A minibinder for a CENP-V/GFA domain-containing protein

A methionine lies on a strand at the surface of our target, with two phenylalanines of the starting minibinder resting against it. The target is a CENP-V/GFA domain-containing protein from Pseudomonadota, and our sequence may be just one domain of it. Every structure here is a model, and every binding outcome a prediction drawn from such models.

Target sequence: MTLEATCCCKQISITLSDKPEMNSVCNCTNCKQRTGSAFGISTYFKTNAVLEKSGETKIYKFWHKEQDHEQNRHFCTQCGTTLYWTISTMPNLIGVAGGCFSASEIVEPTHTLNNSNKCQWISFPSNWQVQE

Starting binder: GVKVKAKLIPKKDKKGREYYELQVEVEADGKTETFELRLGDFFGGLEFSVSSDNKVRLRADDAVVESQLKNLNNPKEVAKQVKEAVLKLLSKFQ

Structure prediction before any mutation:
């Protein structure tokens, strides 16, 4: 099974050979600001599942004060989409923006994170695991 | 005092997606409390231990969570503390 995520202008892409290790909706302020949305979808894969990275990215180095780690966020130099990132304390994983997969390839999240910071007007499926 | 057992059980959901379920049993003051928590495939490598001085330690990849267990005669409070440590490890994926 092969999955592909692309930025808005399609100049950058990432192709993965396997299913994600973890797929969550995150309600933290950091994920909201990364996406400009009411939540982010963080889809994590093993680094050895990456088949190809295409196009030119720049890196925003982000220090996550609360989690005490560094993220290297790769964004498109043409359209600005943050497509994937790495976390210093999880060197064998790569995070991919779940909304950047095609509609037929978007994997349903299994749980939410930081639910106490969820926008009041959003409801997620009741069968998802909730983490505050 | 307190005994904590943890198992990672491989499972599949209705859609055939593989995951792990963390099953925790806490025995304290002659009473037993249990809980289950769904984890992703990555947590098949989760390291879980409780030290002789009742410190719970969780590790996934290079990420570590440690927490001192308190209220050791109350199995519900101990179980809550273990669950909170697991959830803190999950928050590292933010």
């Amino acid at each position: 099974m092969t999955l592909e995520a692309t930025c808005c202008c399609k100049q950058i892409s990432i192709t993965l050979s396997d299913k994600p290790e973890m797929n969550s909706v995150c309600n933290c302020t950091n994920c909201k600001q990364r996406t400009g949305s009411a939540f982010g979808i963080s889809t994590y894969f093993k680094t050895n599942a990456v088949l190809e990275k295409s196009g030119e990215t720049k890196i925003y180095k982000f220090w996550h004060k609360e989690q005490d780690h560094e993220q290297n966020r790769h964004f498109c130099t043409q359209c600005g989409t943050t497509l994937y990132w790495t976390i210093s304390t999880m060197p064998n994983l790569i995070g991919v923006a779940g909304g950047c997969f095609s509609a037929s390839e978007i994997v349903e999240p299994t749980h939410t994170l930081n639910n106490s910071n969820k926008c009041q007007w959003i409801s997620f499926p009741s069968n998802w695991q909730v983490q505050e | 005092g307190v005994k904590v057992k943890a198992k990672l059980i491989p499972k599949k959901d209705k859609k055939g997606r593989e995951y792990y379920e963390l099953q925790v049993e806490v025995e304290a003051d002659g009473k037993t409390e249990t809980f289950e928590l769904r984890l992703g495939d990555f947590f098949g490598g989760l390291e879980f231990s409780v030290s002789s001085d009742n410190k719970v330690r969780l590790r996934a990849d290079d990420a570590v969570v440690e927490s001192q267990l308190k209220n050791l005669n109350n199995p519900k409070e101990v179980a809550k503390q273990v669950k909170e440590a697991v959830l803190k490890l999950l928050s590292k994926f933010q």

That methionine is the target's M22. Each design adds swaps to the running best binder and is compared with it.

Design 1. E77D+E84N is predicted to stabilize the complex strongly. Neither glutamate, both on the binder's second helix, has a steady contact, nor does the new D77. N84, however, packs on target E132 and hydrogen-bonds to its backbone; a neutral amide plausibly suits that acidic neighbor better. Both swaps enter the running best.

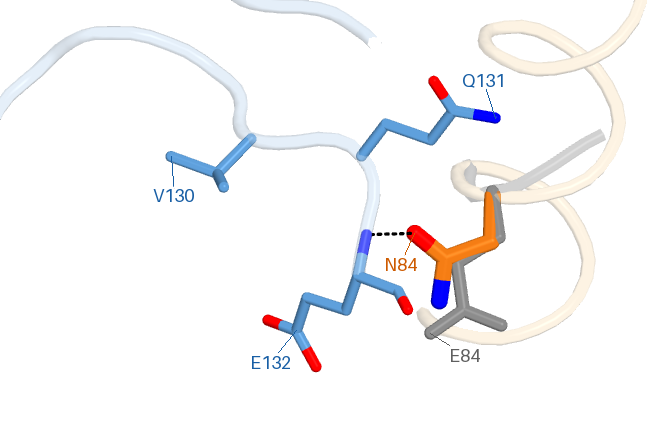
E84N near target V130, Q131 and E132, with the old binder overlaid on the new pose; the old side chain is gray, the new one orange and the target blue. Dashes in these pictures mark polar contacts in a single prediction; the description keeps to bonds found in a majority of the models.

Design 2. For R17K+D41G+L87Q, the predicted effect is negative. Binder K17 still pairs with target D18, but G41 loses the salt bridge to target K46. Polar Q87 holds only target Q131, where leucine also reached H111, L113, Q129 and V130. The pose shifts, and we discard these swaps.

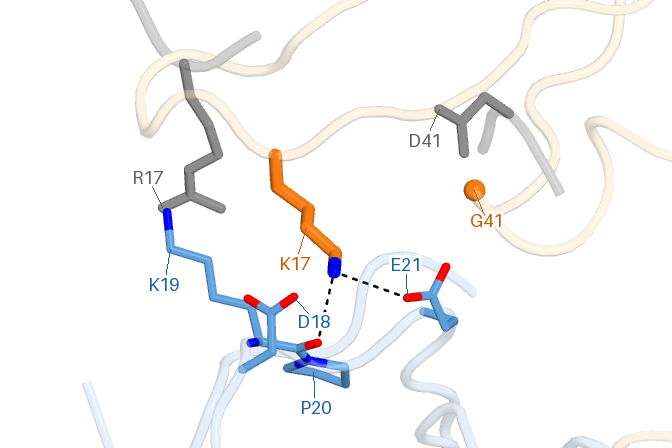
R17K+D41G by target D18, K19 and E21, with the old binder overlaid on the new pose.

Design 3. L39I+K83R+F93L is predicted to destabilize the complex severely. Previously, binder L39 touched target M22, K83 hydrogen-bonded to target Q129, and F93 packed on target M22, Y44, M90 and L93. The variant has no reliable pose, so we cannot say which change matters.

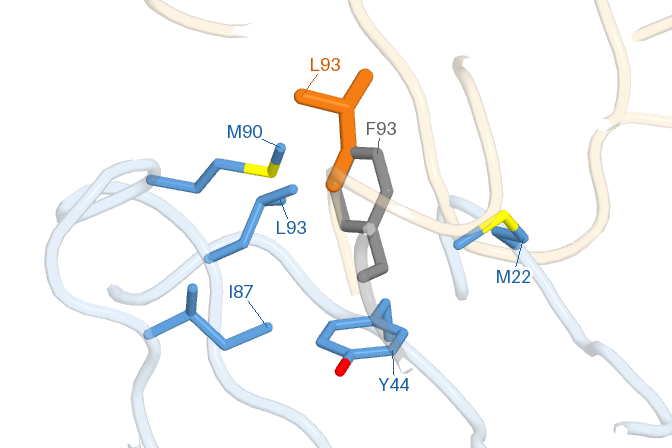
F93L overlaid on the earlier pose, among target M22, Y44, M90 and L93.

Design 4. With L39F+K80V, we get a negative predicted effect. The binder's new loop phenylalanine touches target M22 just as leucine did. Valine, though, cannot keep K80's salt bridge to target E132, which may explain the setback.

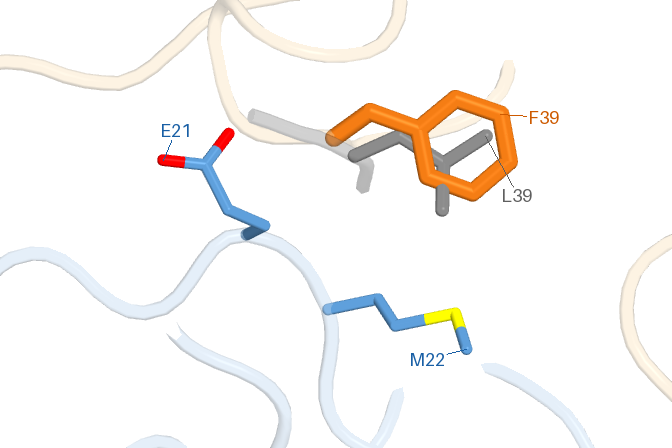
L39F beside target E21 and M22.

Design 5. D61Q+A63L is predicted to stabilize the complex. The binder's aspartate and alanine only grazed the target loop around M90, whereas glutamine and leucine both pack on that methionine. Longer, uncharged side chains probably cover its nonpolar surface better. This becomes the running best.

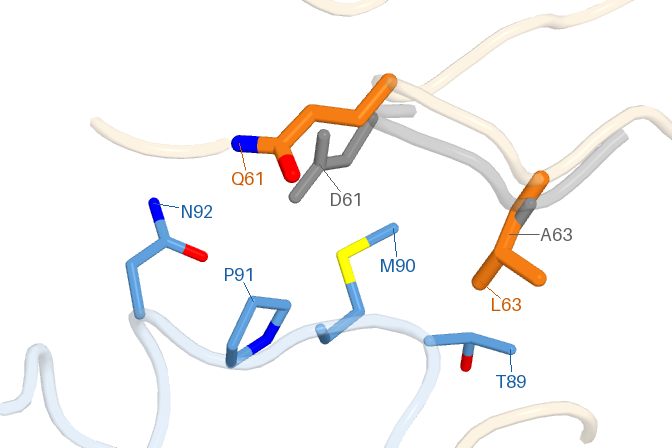
D61Q+A63L along target T89, M90, P91 and N92.

Design 6. The predicted effect of F42D+L63V is strongly negative. Valine still reaches target M90. But on the binder's first helix, replacing F42 removes packing on target M90 and L93 and puts a negative charge beside target E21. Lost packing and repulsion probably both contribute.

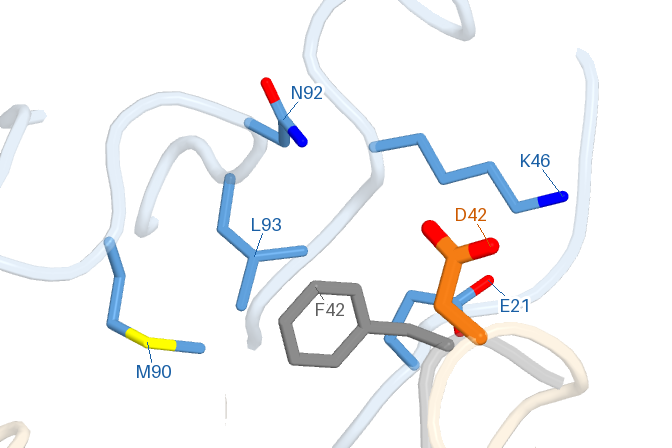
F42D among target E21, K46, M90 and L93.

Design 7. F42S+Q61R is predicted to destabilize the complex. Binder R61 keeps glutamine's contact with target M90. The serine hydrogen-bonds to target E21 but reaches neither M90 nor L93, suggesting that a polar contact is poor compensation for the ring.

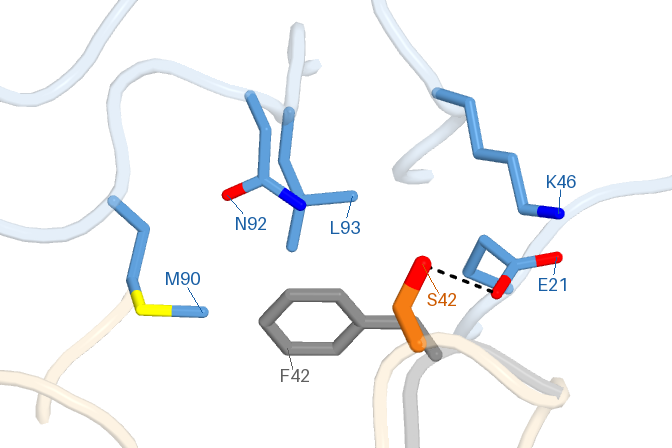
F42S facing target E21, M90 and L93.

Design 8. For G40V+A60P, the predicted effect is sharply negative. Binder G40, in a loop, made a backbone-to-backbone hydrogen bond with target E21, while A60 only brushed target M90. No trustworthy pose emerges. Valine might crowd the close backbone approach, or proline might distort the binder's strand.

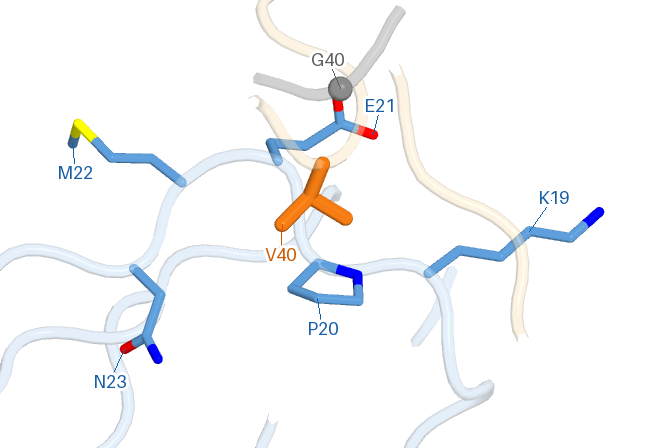
G40V overlaid on the earlier pose, near target P20, E21 and M22.

Design 9. L87E+K92R is predicted to destabilize the complex greatly. Like glutamine earlier, glutamate at binder position 87 keeps only target Q131 from leucine's broad patch. Binder R92 touches target M90, abandoning lysine's contacts with Q67 and H69. The pose shifts, perhaps because the helix loses both footholds.

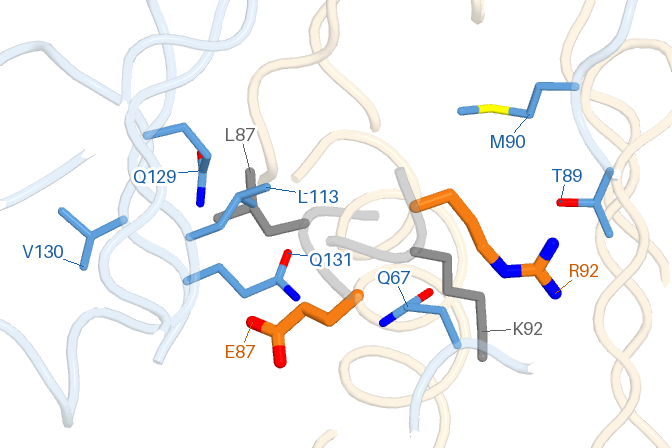
L87E+K92R with target Q67, M90, L113 and Q131.

Design 10. L39I+A60L+F93Y has a negative predicted effect. Binder Y93 preserves all the phenylalanine's contacts, but I39 loses target M22 and L60 finds no steady partner. Binder Q61 also slips off target M90. Poorer coverage of the two methionines is a possible cause.

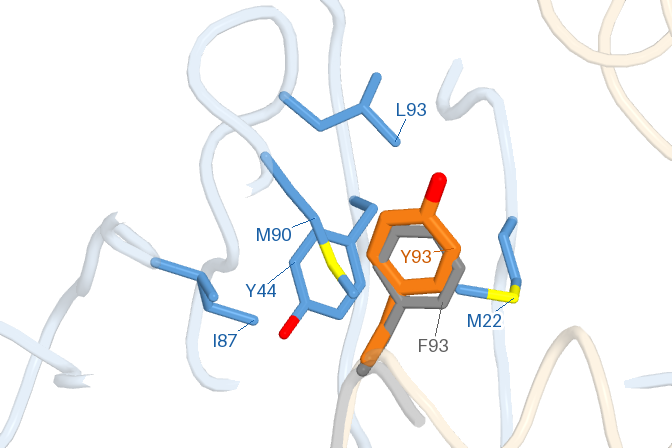
F93Y among target M22, Y44, I87, M90 and L93.

Design 11. G40V+F43H is predicted to destabilize the complex heavily. The swaps remove the binder glycine that bonds to target E21 and the phenylalanine that packs on E21 and M22. No dependable pose results. Both G40V designs end this way, which casts suspicion on valine without isolating it.

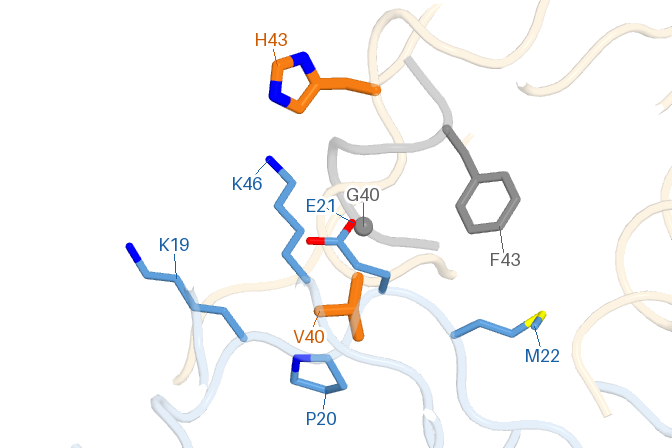
G40V+F43H overlaid on the earlier pose, by target E21, M22 and K46.

Design 12. With E36R+D41T+L90F, the predicted effect is negative. Binder R36 retains a backbone bond to target Q129, and F90 retains leucine's packing on target M22, H111 and L113. Neutral T41 trades the salt bridge with target K46 for a hydrogen bond. That trade may matter, as may binder L39 leaving target M22.

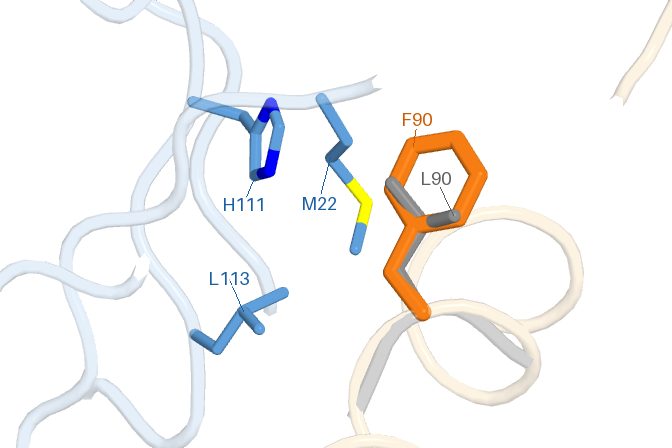
L90F against target M22, H111 and L113.

Design 13. F43M+K88R is predicted to destabilize the complex markedly. Either basic residue at binder position 88 hardly touches target Q131. The clearer change is on the first helix: methionine packs on target M90, giving up the ring's contacts with E21 and M22, a likely source of the loss.

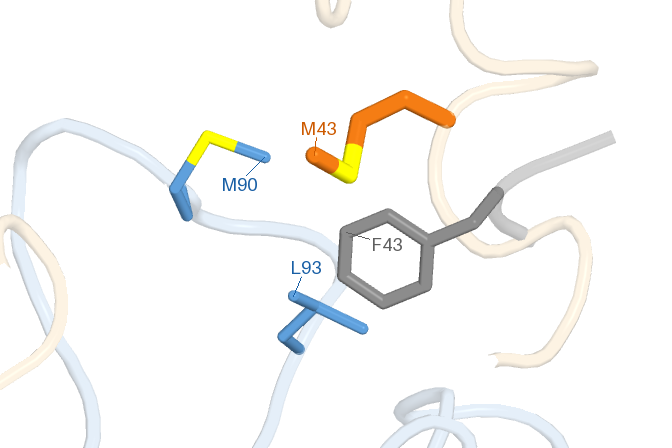
F43M near target M90 and L93, with the old binder overlaid on the new pose.

Design 14. The predicted effect of D62K+A79R+F93M is positive. Unlike aspartate, binder K62 packs on target T89 and bonds to it backbone to backbone; neighboring A60 and Q61 gain contacts too. Position 79 stays off the interface. Binder M93 loses target L93 but keeps M22, Y44, I87 and M90. The closer loop fit may explain the gain, and all three swaps join the running best.

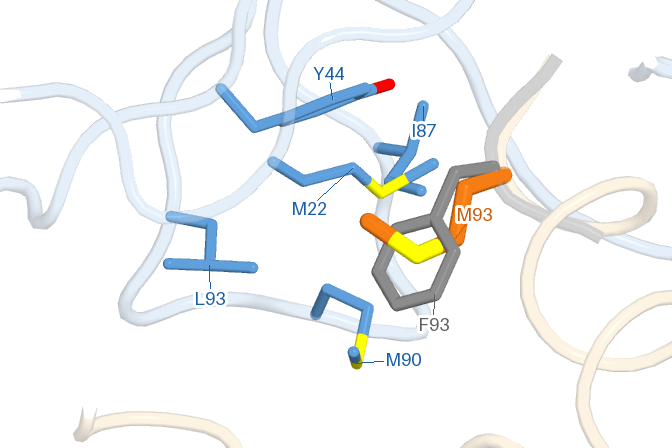
F93M among target M22, Y44, I87, M90 and L93.

Design 15. F42A+R59S+K83Q is predicted to destabilize the complex. Binder position 59 has no steady contact either way. Alanine, like aspartate and serine before it, cannot reach target M90 and L93, and binder Q83 loses lysine's hydrogen bond to target Q129. Either loss could contribute.

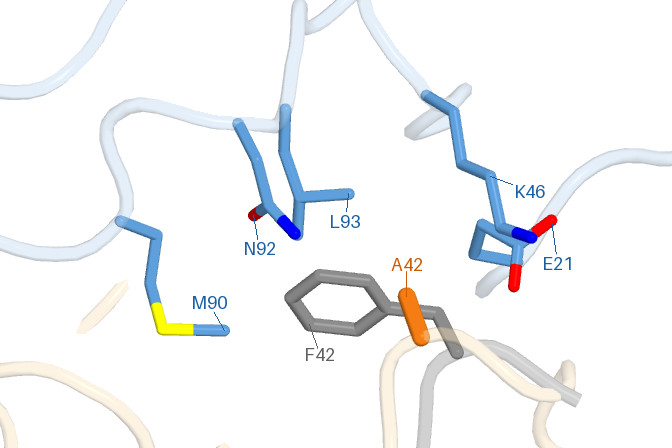
F42A facing target E21, K46, M90 and L93.

Design 16. L63N+Q94I has a strongly negative predicted effect. Binder L63 packed on target T89 and M90, while the terminal Q94 touched target C26 and L113 and hydrogen-bonded to N30 and S42. No credible pose remains, possibly because a nonpolar contact turns polar and a hydrogen-bonding side chain turns nonpolar.

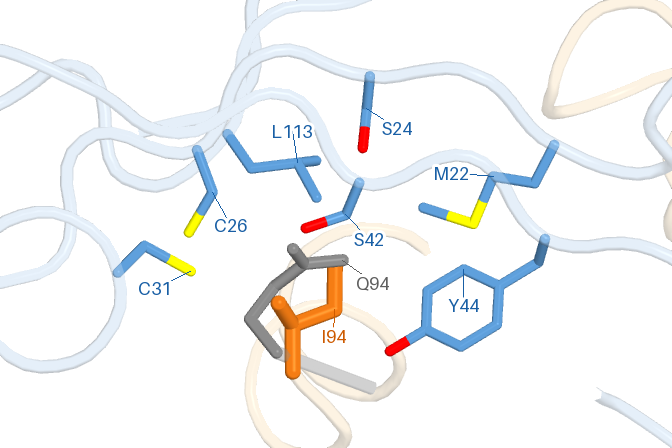
Q94I overlaid on the earlier pose, near target C26, S42 and L113.

Design 17. R17H+E36S is predicted to destabilize the complex. Neither original strand residue has a steady contact in the running best. Binder H17 now meets target D18 and K19, and S36 bonds through its backbone to target Q129. Those gains don't explain the result, though binder L39 losing target M22, and F43 losing E21, might.

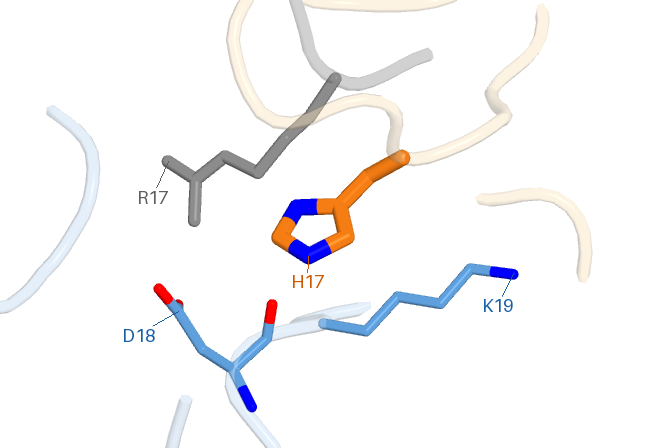
R17H by target D18 and K19, with the old binder overlaid on the new pose.

The overall best is design 14, carrying D61Q+D62K+A63L+E77D+A79R+E84N+F93M. Its interface is modeled with confidence, and the predicted effect relative to the start is strongly positive.

Final binder: GVKVKAKLIPKKDKKGREYYELQVEVEADGKTETFELRLGDFFGGLEFSVSSDNKVRLRAQKLVVESQLKNLNNPKDVRKQVKNAVLKLLSKMQ

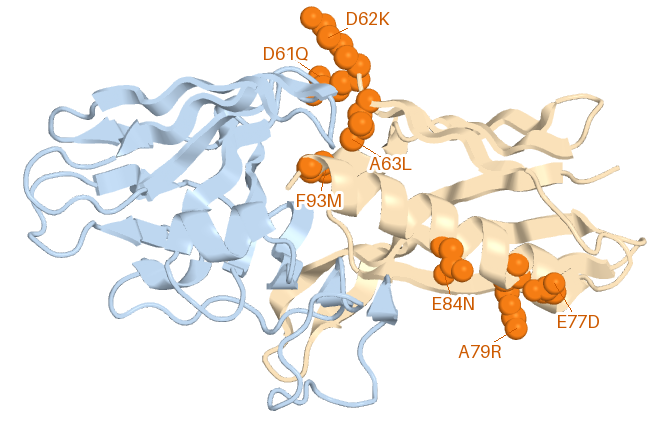
The final complex, with the target pale blue, the binder pale orange and the changed side chains as orange spheres.

So what does this target want? Because the swaps come in groups, each preference is an inference. The predictions favor nonpolar cover for target M22 and M90, supplied by binder L39, F42, F43, L63, L90 and M93, with the last also meeting target Y44 and I87. They favor G40's close backbone approach to target E21, D41's charge opposite target K46, and Q61 and K62 along the target loop from T89 to N92.

On the binder's second helix and tip, they favor leucine at 87, neutral asparagine at 84, lysines at 80, 83 and 92, and a hydrogen-bonding glutamine at 94. They disfavor valine at 40, small or acidic residues at 42, loss of phenylalanine at 43, and polar replacements at 63 or 87, and they give little support to new polar contacts that come at the expense of packing on the two methionines.